Editing a nanobody against an AlpA family phage regulatory protein

A tyrosine in a short loop, its broad aromatic ring set between a glycine and a threonine, is the most distinctive residue of the surface considered here. It belongs to the target, an AlpA family phage regulatory protein from Marivivens.

The target sequence, which may be a single domain of the protein: MRPTRIIRLKEALYRTGYTRAGWYRAMHRDPLFPQPVKLSERCIGFREADIDALIERLTTQAAEGVRDA

The starting binder, a nanobody of 113 residues: DVQLQASGGGSVQAGGSLRLSCVASQNSRNFIFMGWYRQVPGSQRERVALILFVRIIYAGSVEGRFTISRDNAKNSIYLQMNNLKPEDSAVYYCRAYSDGDYWGQGTQVTVSS

Co-folded model of the target and the binder:
């Protein structure tokens, strides 16, 4: 397994299509949303693998619904 | 709020084609992704084709036969379904995802031999 690359917020937004505001809202509301990795006291990034997992989770997640005809 | 209007379903014989359309009531660029899911009674909705900002995802069973596209000027996405098979029969739902998770009402596709 390759080491996890750290990407910055700007790149995470580009890859996912989130706005900056939408990203922070989702991060605060969703405990499974990618969590920041501190690179220094005032510098954060995100694990690339967590970004990829987010996309897979969001796109395979069915809406809560009824299984019937 | 966002409303999605799906259309284009119907009945065709196997090998035929159909084109689904989904129109959003808001600018389609505001969504993280839009796409199509389908559901057979008694099963969960399954991912069929999605268009994200920089990529397109297809279910393996439809790859090469279905093509998703987007027309941002019309706030619409489309699903061109070629070489249809009876197992493609389902209710097809349009989805748009952003801060909210929005679904259309669905359109029935029926493929007979």
């Amino acid at each position: 397994m390759r080491p996890t690359r750290i990407i910055r917020l700007k790149e995470a937004l580009y890859r996912t299509g989130y706005t900056r505001a939408g990203w922070y809202r989702a991060m605060h509301r969703d405990p499974l949303f990618p969590q920041p990795v501190k690179l220094s006291e005032r510098c954060i990034g995100f694990r690339e693998a967590d970004i990829d997992a987010l996309i897979e989770r969001l796109t395979t997640q069915a809406a809560e619904g009824v299984r019937d005809a | 709020d966002v409303q999605l209007q799906a259309s284009g379903g119907g009945s065709v014989q196997a090998g035929g084609s159909l084109r689904l359309s989904c129109v959003a009531s808001q600018n389609s660029r505001n969504f993280i992704f839009m796409g199509w899911y389908r559901q057979v009674p008694g099963s969960q909705r399954e991912r069929v084709a999605l268009i994200l900002f920089v990529r397109i995802i297809y279910a393996g069973s439809v790859e090469g036969r279905f093509t998703i596209s987007r027309d941002n000027a019309k706030n619409s996405i489309y699903l061109q379904m070629n070489n249809l098979k009876p197992e493609d029969s389902a209710v097809y739902y349009c989805r748009a995802y952003s801060d909210g998770d929005y679904w259309g009402q669905g359109t029935q596709v029926t493929v007979s031999s």

Nothing here has been measured; all structures and effects on binding are computed predictions. Residues are numbered sequentially along each chain, not by an antibody scheme. Every edit is to the binder, whose binding loops are CDR1, CDR2 and CDR3. Each candidate is built from the current lead, the best design so far, and compared with it. The starting design has no reliable placement on the target.

The first candidate carries I32D and F33S in CDR1 and F53A in CDR2: a worse binder, by prediction. Three hydrophobic side chains become charged, polar or small, which may remove surface that could be buried against the target. Neither design is placed reliably enough to confirm this, and the starting design stays.

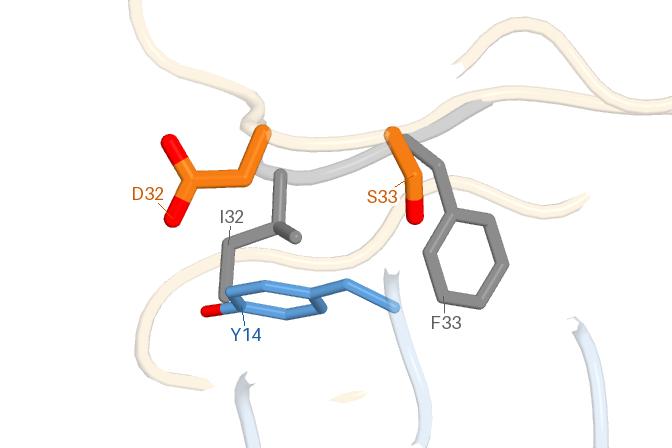
I32D and F33S near target Tyr14, with the old binder laid onto the new pose, old side chains in gray, new ones in orange and target residues in blue. The close-ups each come from a single predicted structure, whose polar contacts are dashed; the text goes by what most predictions agree on, which may be fewer bonds.

With F33S in CDR1 and V54A and R55W in CDR2, the modelled interface is likely worse than that of the current lead. An aromatic ring leaves one loop and another appears in its neighbor, but there is still no settled pose to explain the result. The edits are dropped.

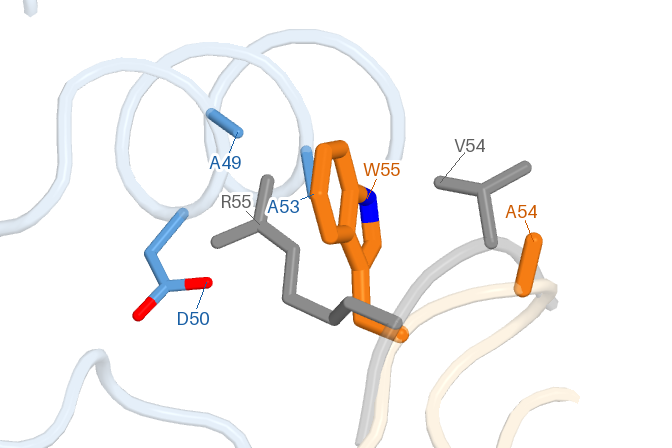
R55W and V54A near target Ala49, Asp50 and Ala53, with the old binder laid onto the new pose.

After L52N in CDR2 and Y97E in CDR3, predicted binding deteriorates. Both edits introduce more polar side chains, which are costlier to withdraw from water. That is only a possible cause, since the placement remains uncertain, and the starting design is kept.

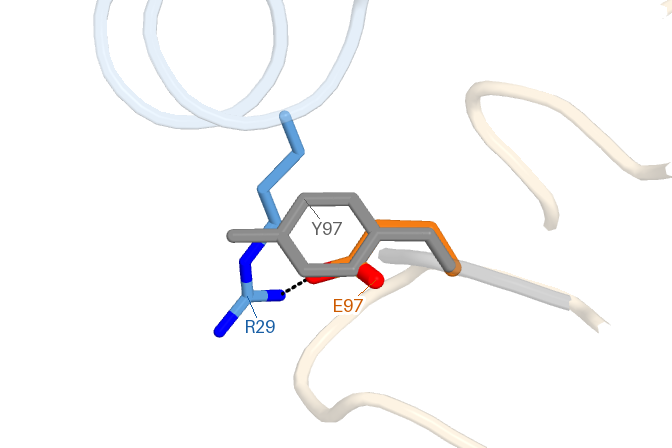
Y97E near target Arg29, with the old binder laid onto the new pose.

The candidate with I32V in CDR1 and F53Y in CDR2 is predicted to engage the target more strongly than the current lead. A well-defined pose now appears. Binder Val32 rests against target Tyr18, the loop tyrosine, while binder Tyr53 lies against target Tyr14 and forms a backbone-to-backbone hydrogen bond with target Thr16. That bond does not use the new hydroxyl, so the gain may reflect a better fit of shape around the two target rings. Neither edit can be credited alone, and both go forward.

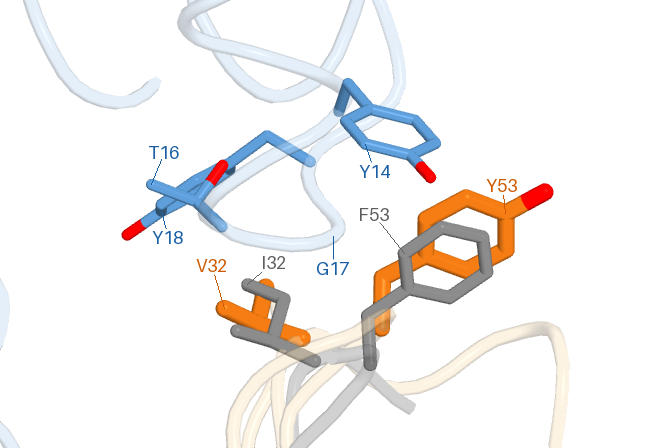
I32V and F53Y with target Tyr14, Thr16, Gly17 and Tyr18.

Next come L52W and Y53L in CDR2 with R95Y in CDR3: a far worse binder, as modelled. In the current lead, Leu52 fits against target Thr16 and Ile55, Tyr53 meets target Tyr14, and Arg95 donates a hydrogen bond to the backbone of target Leu58. The candidate alters all three contact points, loses its defined pose and is discarded.

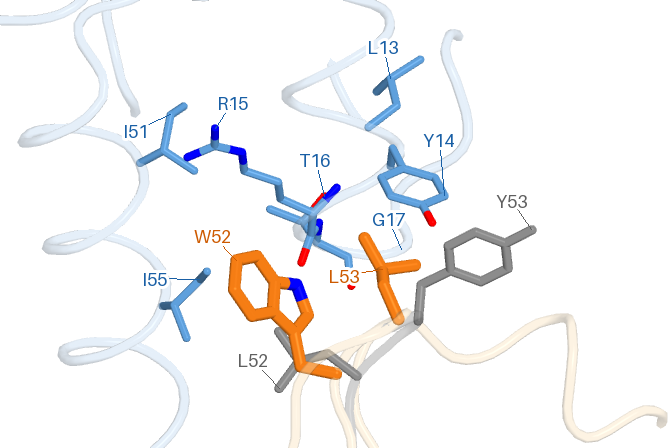
L52W and Y53L laid onto the earlier pose, near target Tyr14, Thr16 and Ile55.

For L52N and V54I in CDR2 with R95W in CDR3, the computed interface is far poorer than the current lead's. The edits disturb Leu52 and Arg95 again, along with Val54, which sits against target Tyr14, and no dependable pose remains. A rigid ring may be unable to reach the target backbone as the flexible arginine does, though the other edits could be equally responsible.

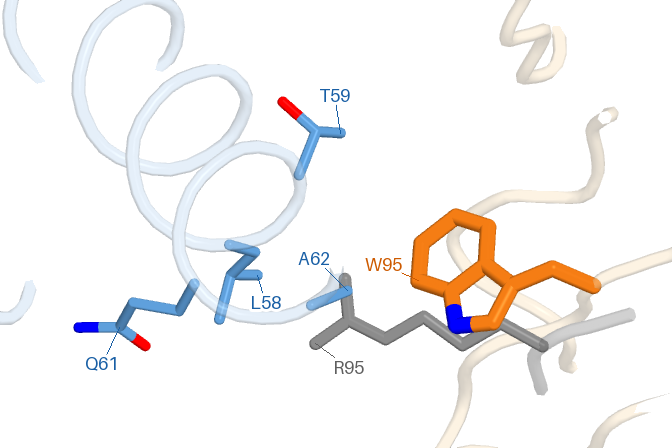
R95W with target Leu58, Thr59, Gln61 and Ala62.

Following L50T in CDR2 and R95T and D99Y in CDR3, expected binding falls sharply. Before the edits, binder Leu50 contacts target Thr59, Arg95 bonds to the target backbone, and Asp99 forms a salt bridge, a pairing of opposite charges, with target Arg25. Threonine is much shorter than arginine and tyrosine is uncharged, so both polar links are plausibly lost. The candidate cannot be placed reliably and is set aside.

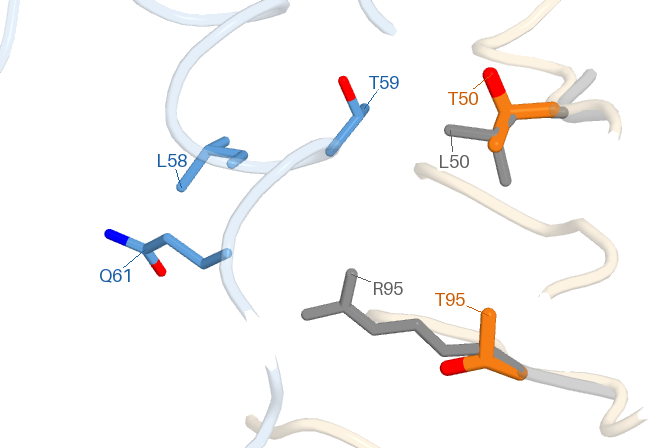
R95T and L50T laid onto the earlier pose, near target Leu58, Thr59 and Gln61.

The candidate with I57L in CDR2 and D99E and D101Y in CDR3 is modelled to engage the target far less strongly. In the current lead, Ile57 only grazes target Ile55, Asp99 pairs with target Arg25, and Asp101 has no lasting contact. Glutamate preserves the charge at position 99, yet the pose becomes uncertain. The contacts do not explain so large a loss, and the lead stands.

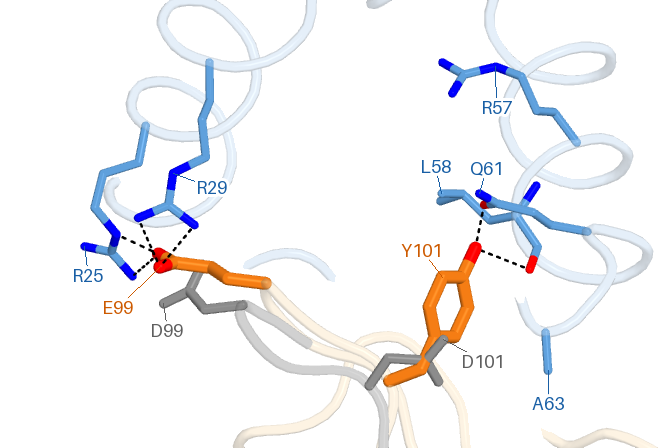
D101Y and D99E with target residues including Arg25, Arg29 and Gln61.

Now take F33W in CDR1 with D101I in CDR3: predicted to be a much worse binder. Phe33 of the current lead lies against target Leu58 and Thr59, whereas the candidate has no clear placement. The larger ring may not fit this arrangement, or the loss of Asp101 may unsettle CDR3. This pair cannot distinguish the two explanations, and it is not kept.

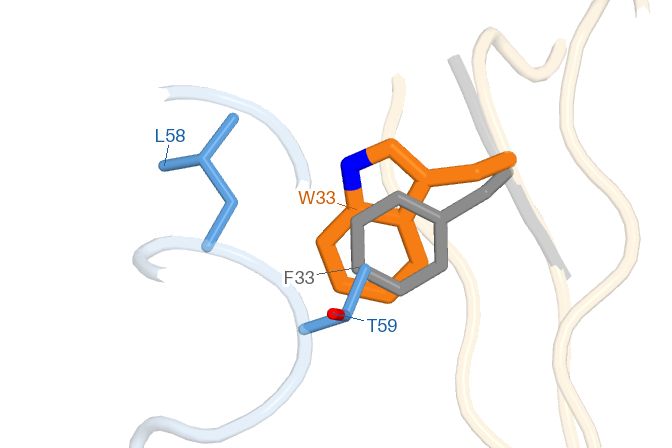
F33W laid onto the earlier pose, near target Leu58 and Thr59.

With R29V and F33W in CDR1 and Y53G in CDR2, the modelled interface is likely better than the current lead's. The pose shifts. Where binder Phe33 met target Leu58 and Thr59, Trp33 covers Leu58, Gln61 and Ala62. Binder Gly53 gives up the tyrosine's packing and backbone hydrogen bond and only brushes the target from Tyr14 to Gly17. Binder position 29 makes no steady contact before or after.

Unedited residues change partners too. Binder Leu50 gains contact with target Ala62, and binder Leu52 with target Leu58. In the binder's framework, Tyr37 moves its hydrogen bond from the backbone of target Thr59 to that of Ala62, while Arg47 loses a salt bridge to target Glu56 and a hydrogen bond to target Thr59. Removing the ring at position 53 may let the binder settle where tryptophan fits, although no candidate isolates this. All three edits enter the current lead.

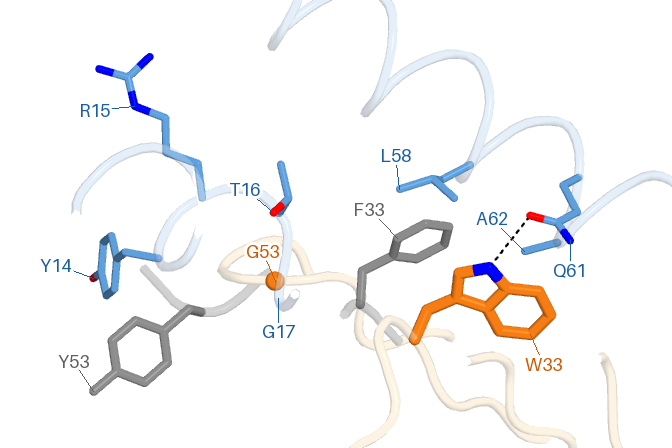
F33W and Y53G with target Tyr14 to Gly17, Leu58, Gln61 and Ala62.

After V32S in CDR1 and G53M and V54L in CDR2, predicted binding deteriorates greatly. The current lead's Val32 and Val54 rest on target Tyr18 and Tyr14, respectively. Serine offers less nonpolar surface to a ring, and two larger side chains may crowd CDR2 against the target. The candidate has no settled pose and is dropped.

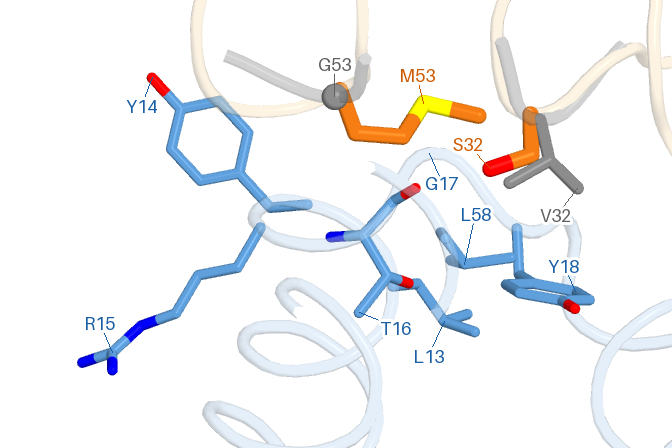
V32S and G53M laid onto the earlier pose, near target Leu13 to Tyr18 and Leu58.

The candidate with S28N in CDR1 and D101I in CDR3 is expected to engage the target much less strongly than the current lead. Neither Ser28 nor Asp101 of the binder has a steady target partner, so the contacts do not explain why the defined pose disappears. The lead is unchanged.

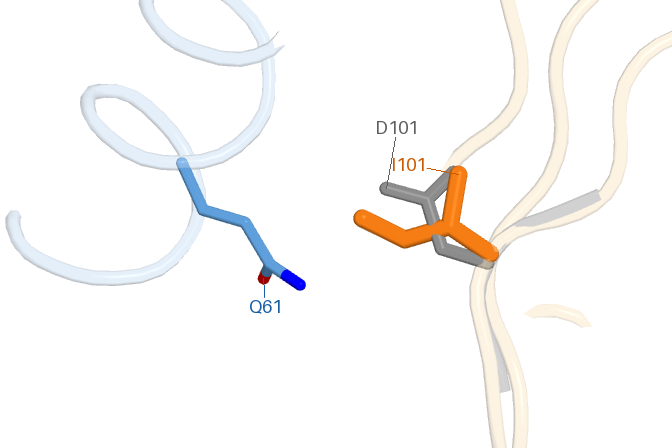
D101I laid onto the earlier pose, near target Gln61.

Consider V32M and W33A in CDR1 with G53E in CDR2: by prediction, a far worse binder. Alanine cannot span target Leu58, Gln61 and Ala62 as Trp33 does. Methionine also lengthens the side chain facing target Tyr18, and glutamate adds bulk and charge where glycine skimmed the surface. Any of these could account for the uncertain placement, and none is kept.

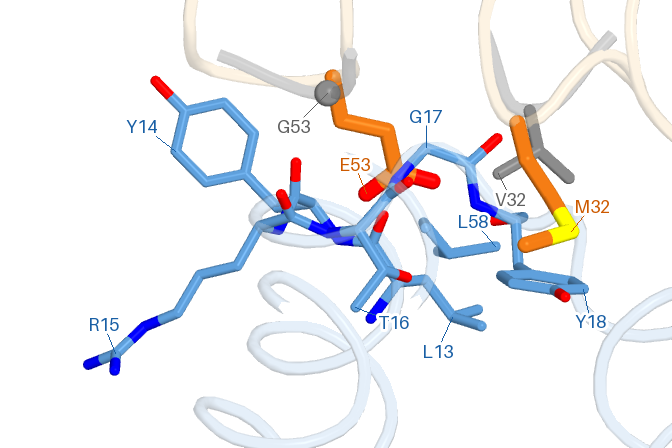
V32M and G53E laid onto the earlier pose, near target Leu13 to Tyr18 and Leu58.

For W33F in CDR1 with L52W and G53F in CDR2, the computed interface falls far below the current lead's. The ring facing target Leu58 shrinks, while large rings replace both binder Leu52, which contacts target Leu58 and Thr59, and the lightly touching Gly53. No reliable pose results, suggesting that bulk in CDR2 does not substitute for bulk in CDR1. The lead stays.

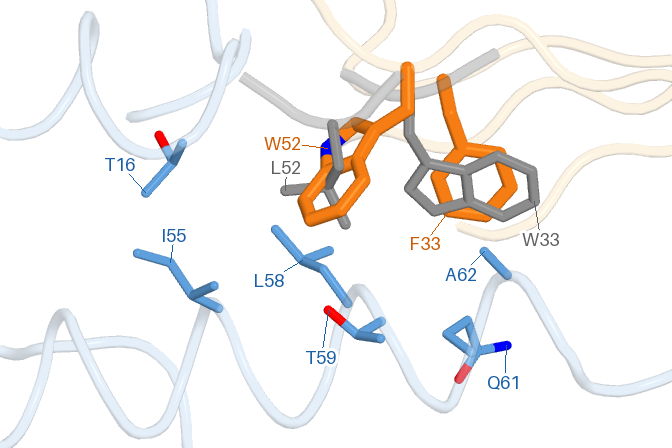
L52W and W33F with target Thr16, Ile55, Leu58, Thr59, Gln61 and Ala62.

Following L52G and G53Y in CDR2 and D99I in CDR3, modelled binding weakens severely. Glycine removes the side chain that meets target Leu58 and Thr59, and isoleucine cannot make the salt bridges that binder Asp99 now forms with target Arg25 and Arg29. Tyrosine at position 53 suited an earlier lead, but this combination has no clear placement and is discarded.

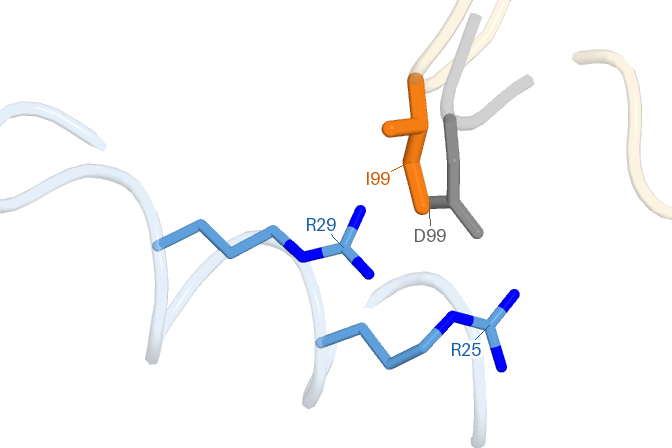
D99I laid onto the earlier pose, near target Arg25 and Arg29.

The candidate with L52A in CDR2 and R95F and Y97M in CDR3 is predicted to engage the target far more weakly. In the current lead, Leu52 and Tyr97 both touch target Leu58, Tyr97 also meets target Gln61, and Arg95 bonds to the backbone of target Ala62. Phenylalanine cannot donate that hydrogen bond, and the other edits probably thin the packing. The pose is lost, and the edits are left behind.

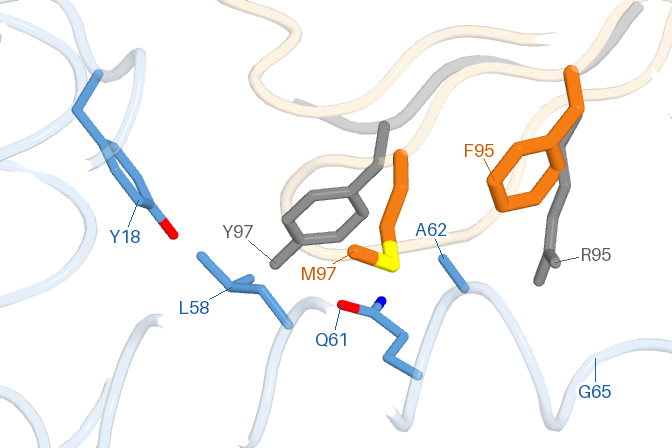
Y97M and R95F laid onto the earlier pose, near target residues including Leu58, Gln61 and Ala62.

Then come N30G in CDR1 with G100D and D101I in CDR3: a better binder, as predicted. Binder Ile101 lies against target Gln61, where aspartate had no steady contact. Binder Gly30 only grazes target Thr19, against which Asn30 had packed, and position 100 has no lasting partner either way. Framework Trp103 loses its contact with target Val66. The new packing may help, but D101I also appeared in two much poorer candidates, so any benefit seems to depend on the accompanying edits. All three are carried forward.

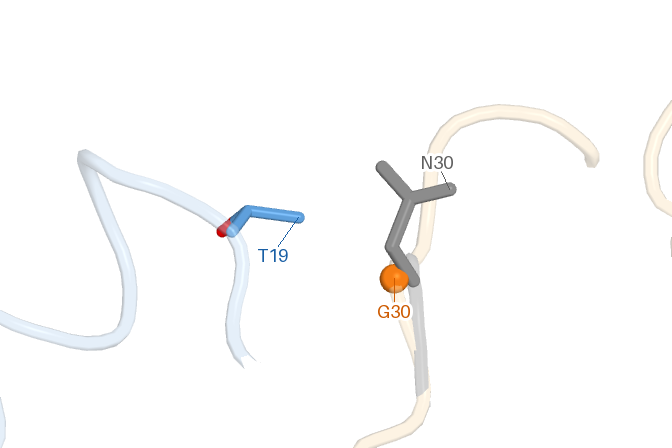
N30G with target Thr19.

This candidate is the best design overall, with far better predicted binding than the start and a confidently modelled interface. Relative to the start, it carries R29V, N30G, I32V, F33W, F53G, G100D and D101I.

Its sequence: DVQLQASGGGSVQAGGSLRLSCVASQNSVGFVWMGWYRQVPGSQRERVALILGVRIIYAGSVEGRFTISRDNAKNSIYLQMNNLKPEDSAVYYCRAYSDDIYWGQGTQVTVSS

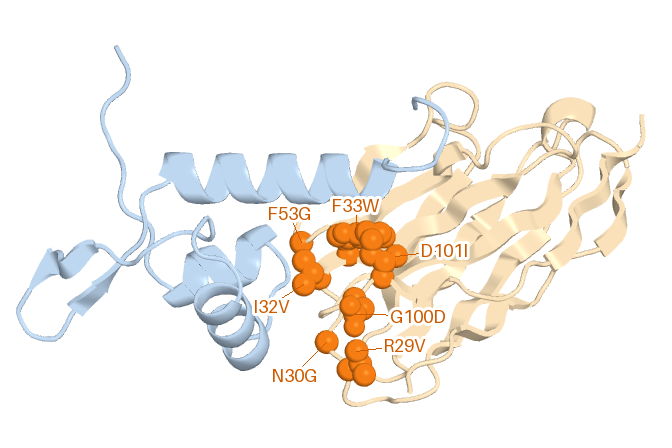
The whole final complex, with the target in pale blue, the binder in pale orange and side chains that differ from the start as orange spheres.

The predictions favor a binder that covers the target helix around Leu58, Thr59, Gln61 and Ala62 with nonpolar and aromatic side chains. Binder Trp33 packs there and hydrogen bonds to target Gln61, supported by binder Leu50, Leu52, Tyr97 and Ile101. Compact valines at binder positions 32 and 54 suit target Tyr18 and Tyr14, and tryptophan at 33 is favored in company with glycine at 53.

Around this patch, the favored design matches charges and bonds to the target backbone. Binder Asp99 pairs with target Arg25 and Arg29, and binder Arg55 with target Glu56. Binder Arg95 and Tyr37 donate hydrogen bonds to the backbone of target Ala62, while framework Arg47 and Arg45 bond to the backbones of target Thr59 and Arg67, respectively.

The predictions disfavor candidates that put polar residues at binder position 32 or small ones at 33, add bulk at 53 once glycine is in place, or replace Leu52, Val54, Arg95 or Asp99, even with a close relative. Because every candidate combines edits, these preferences describe residues working together, and each is best judged alongside its neighbors.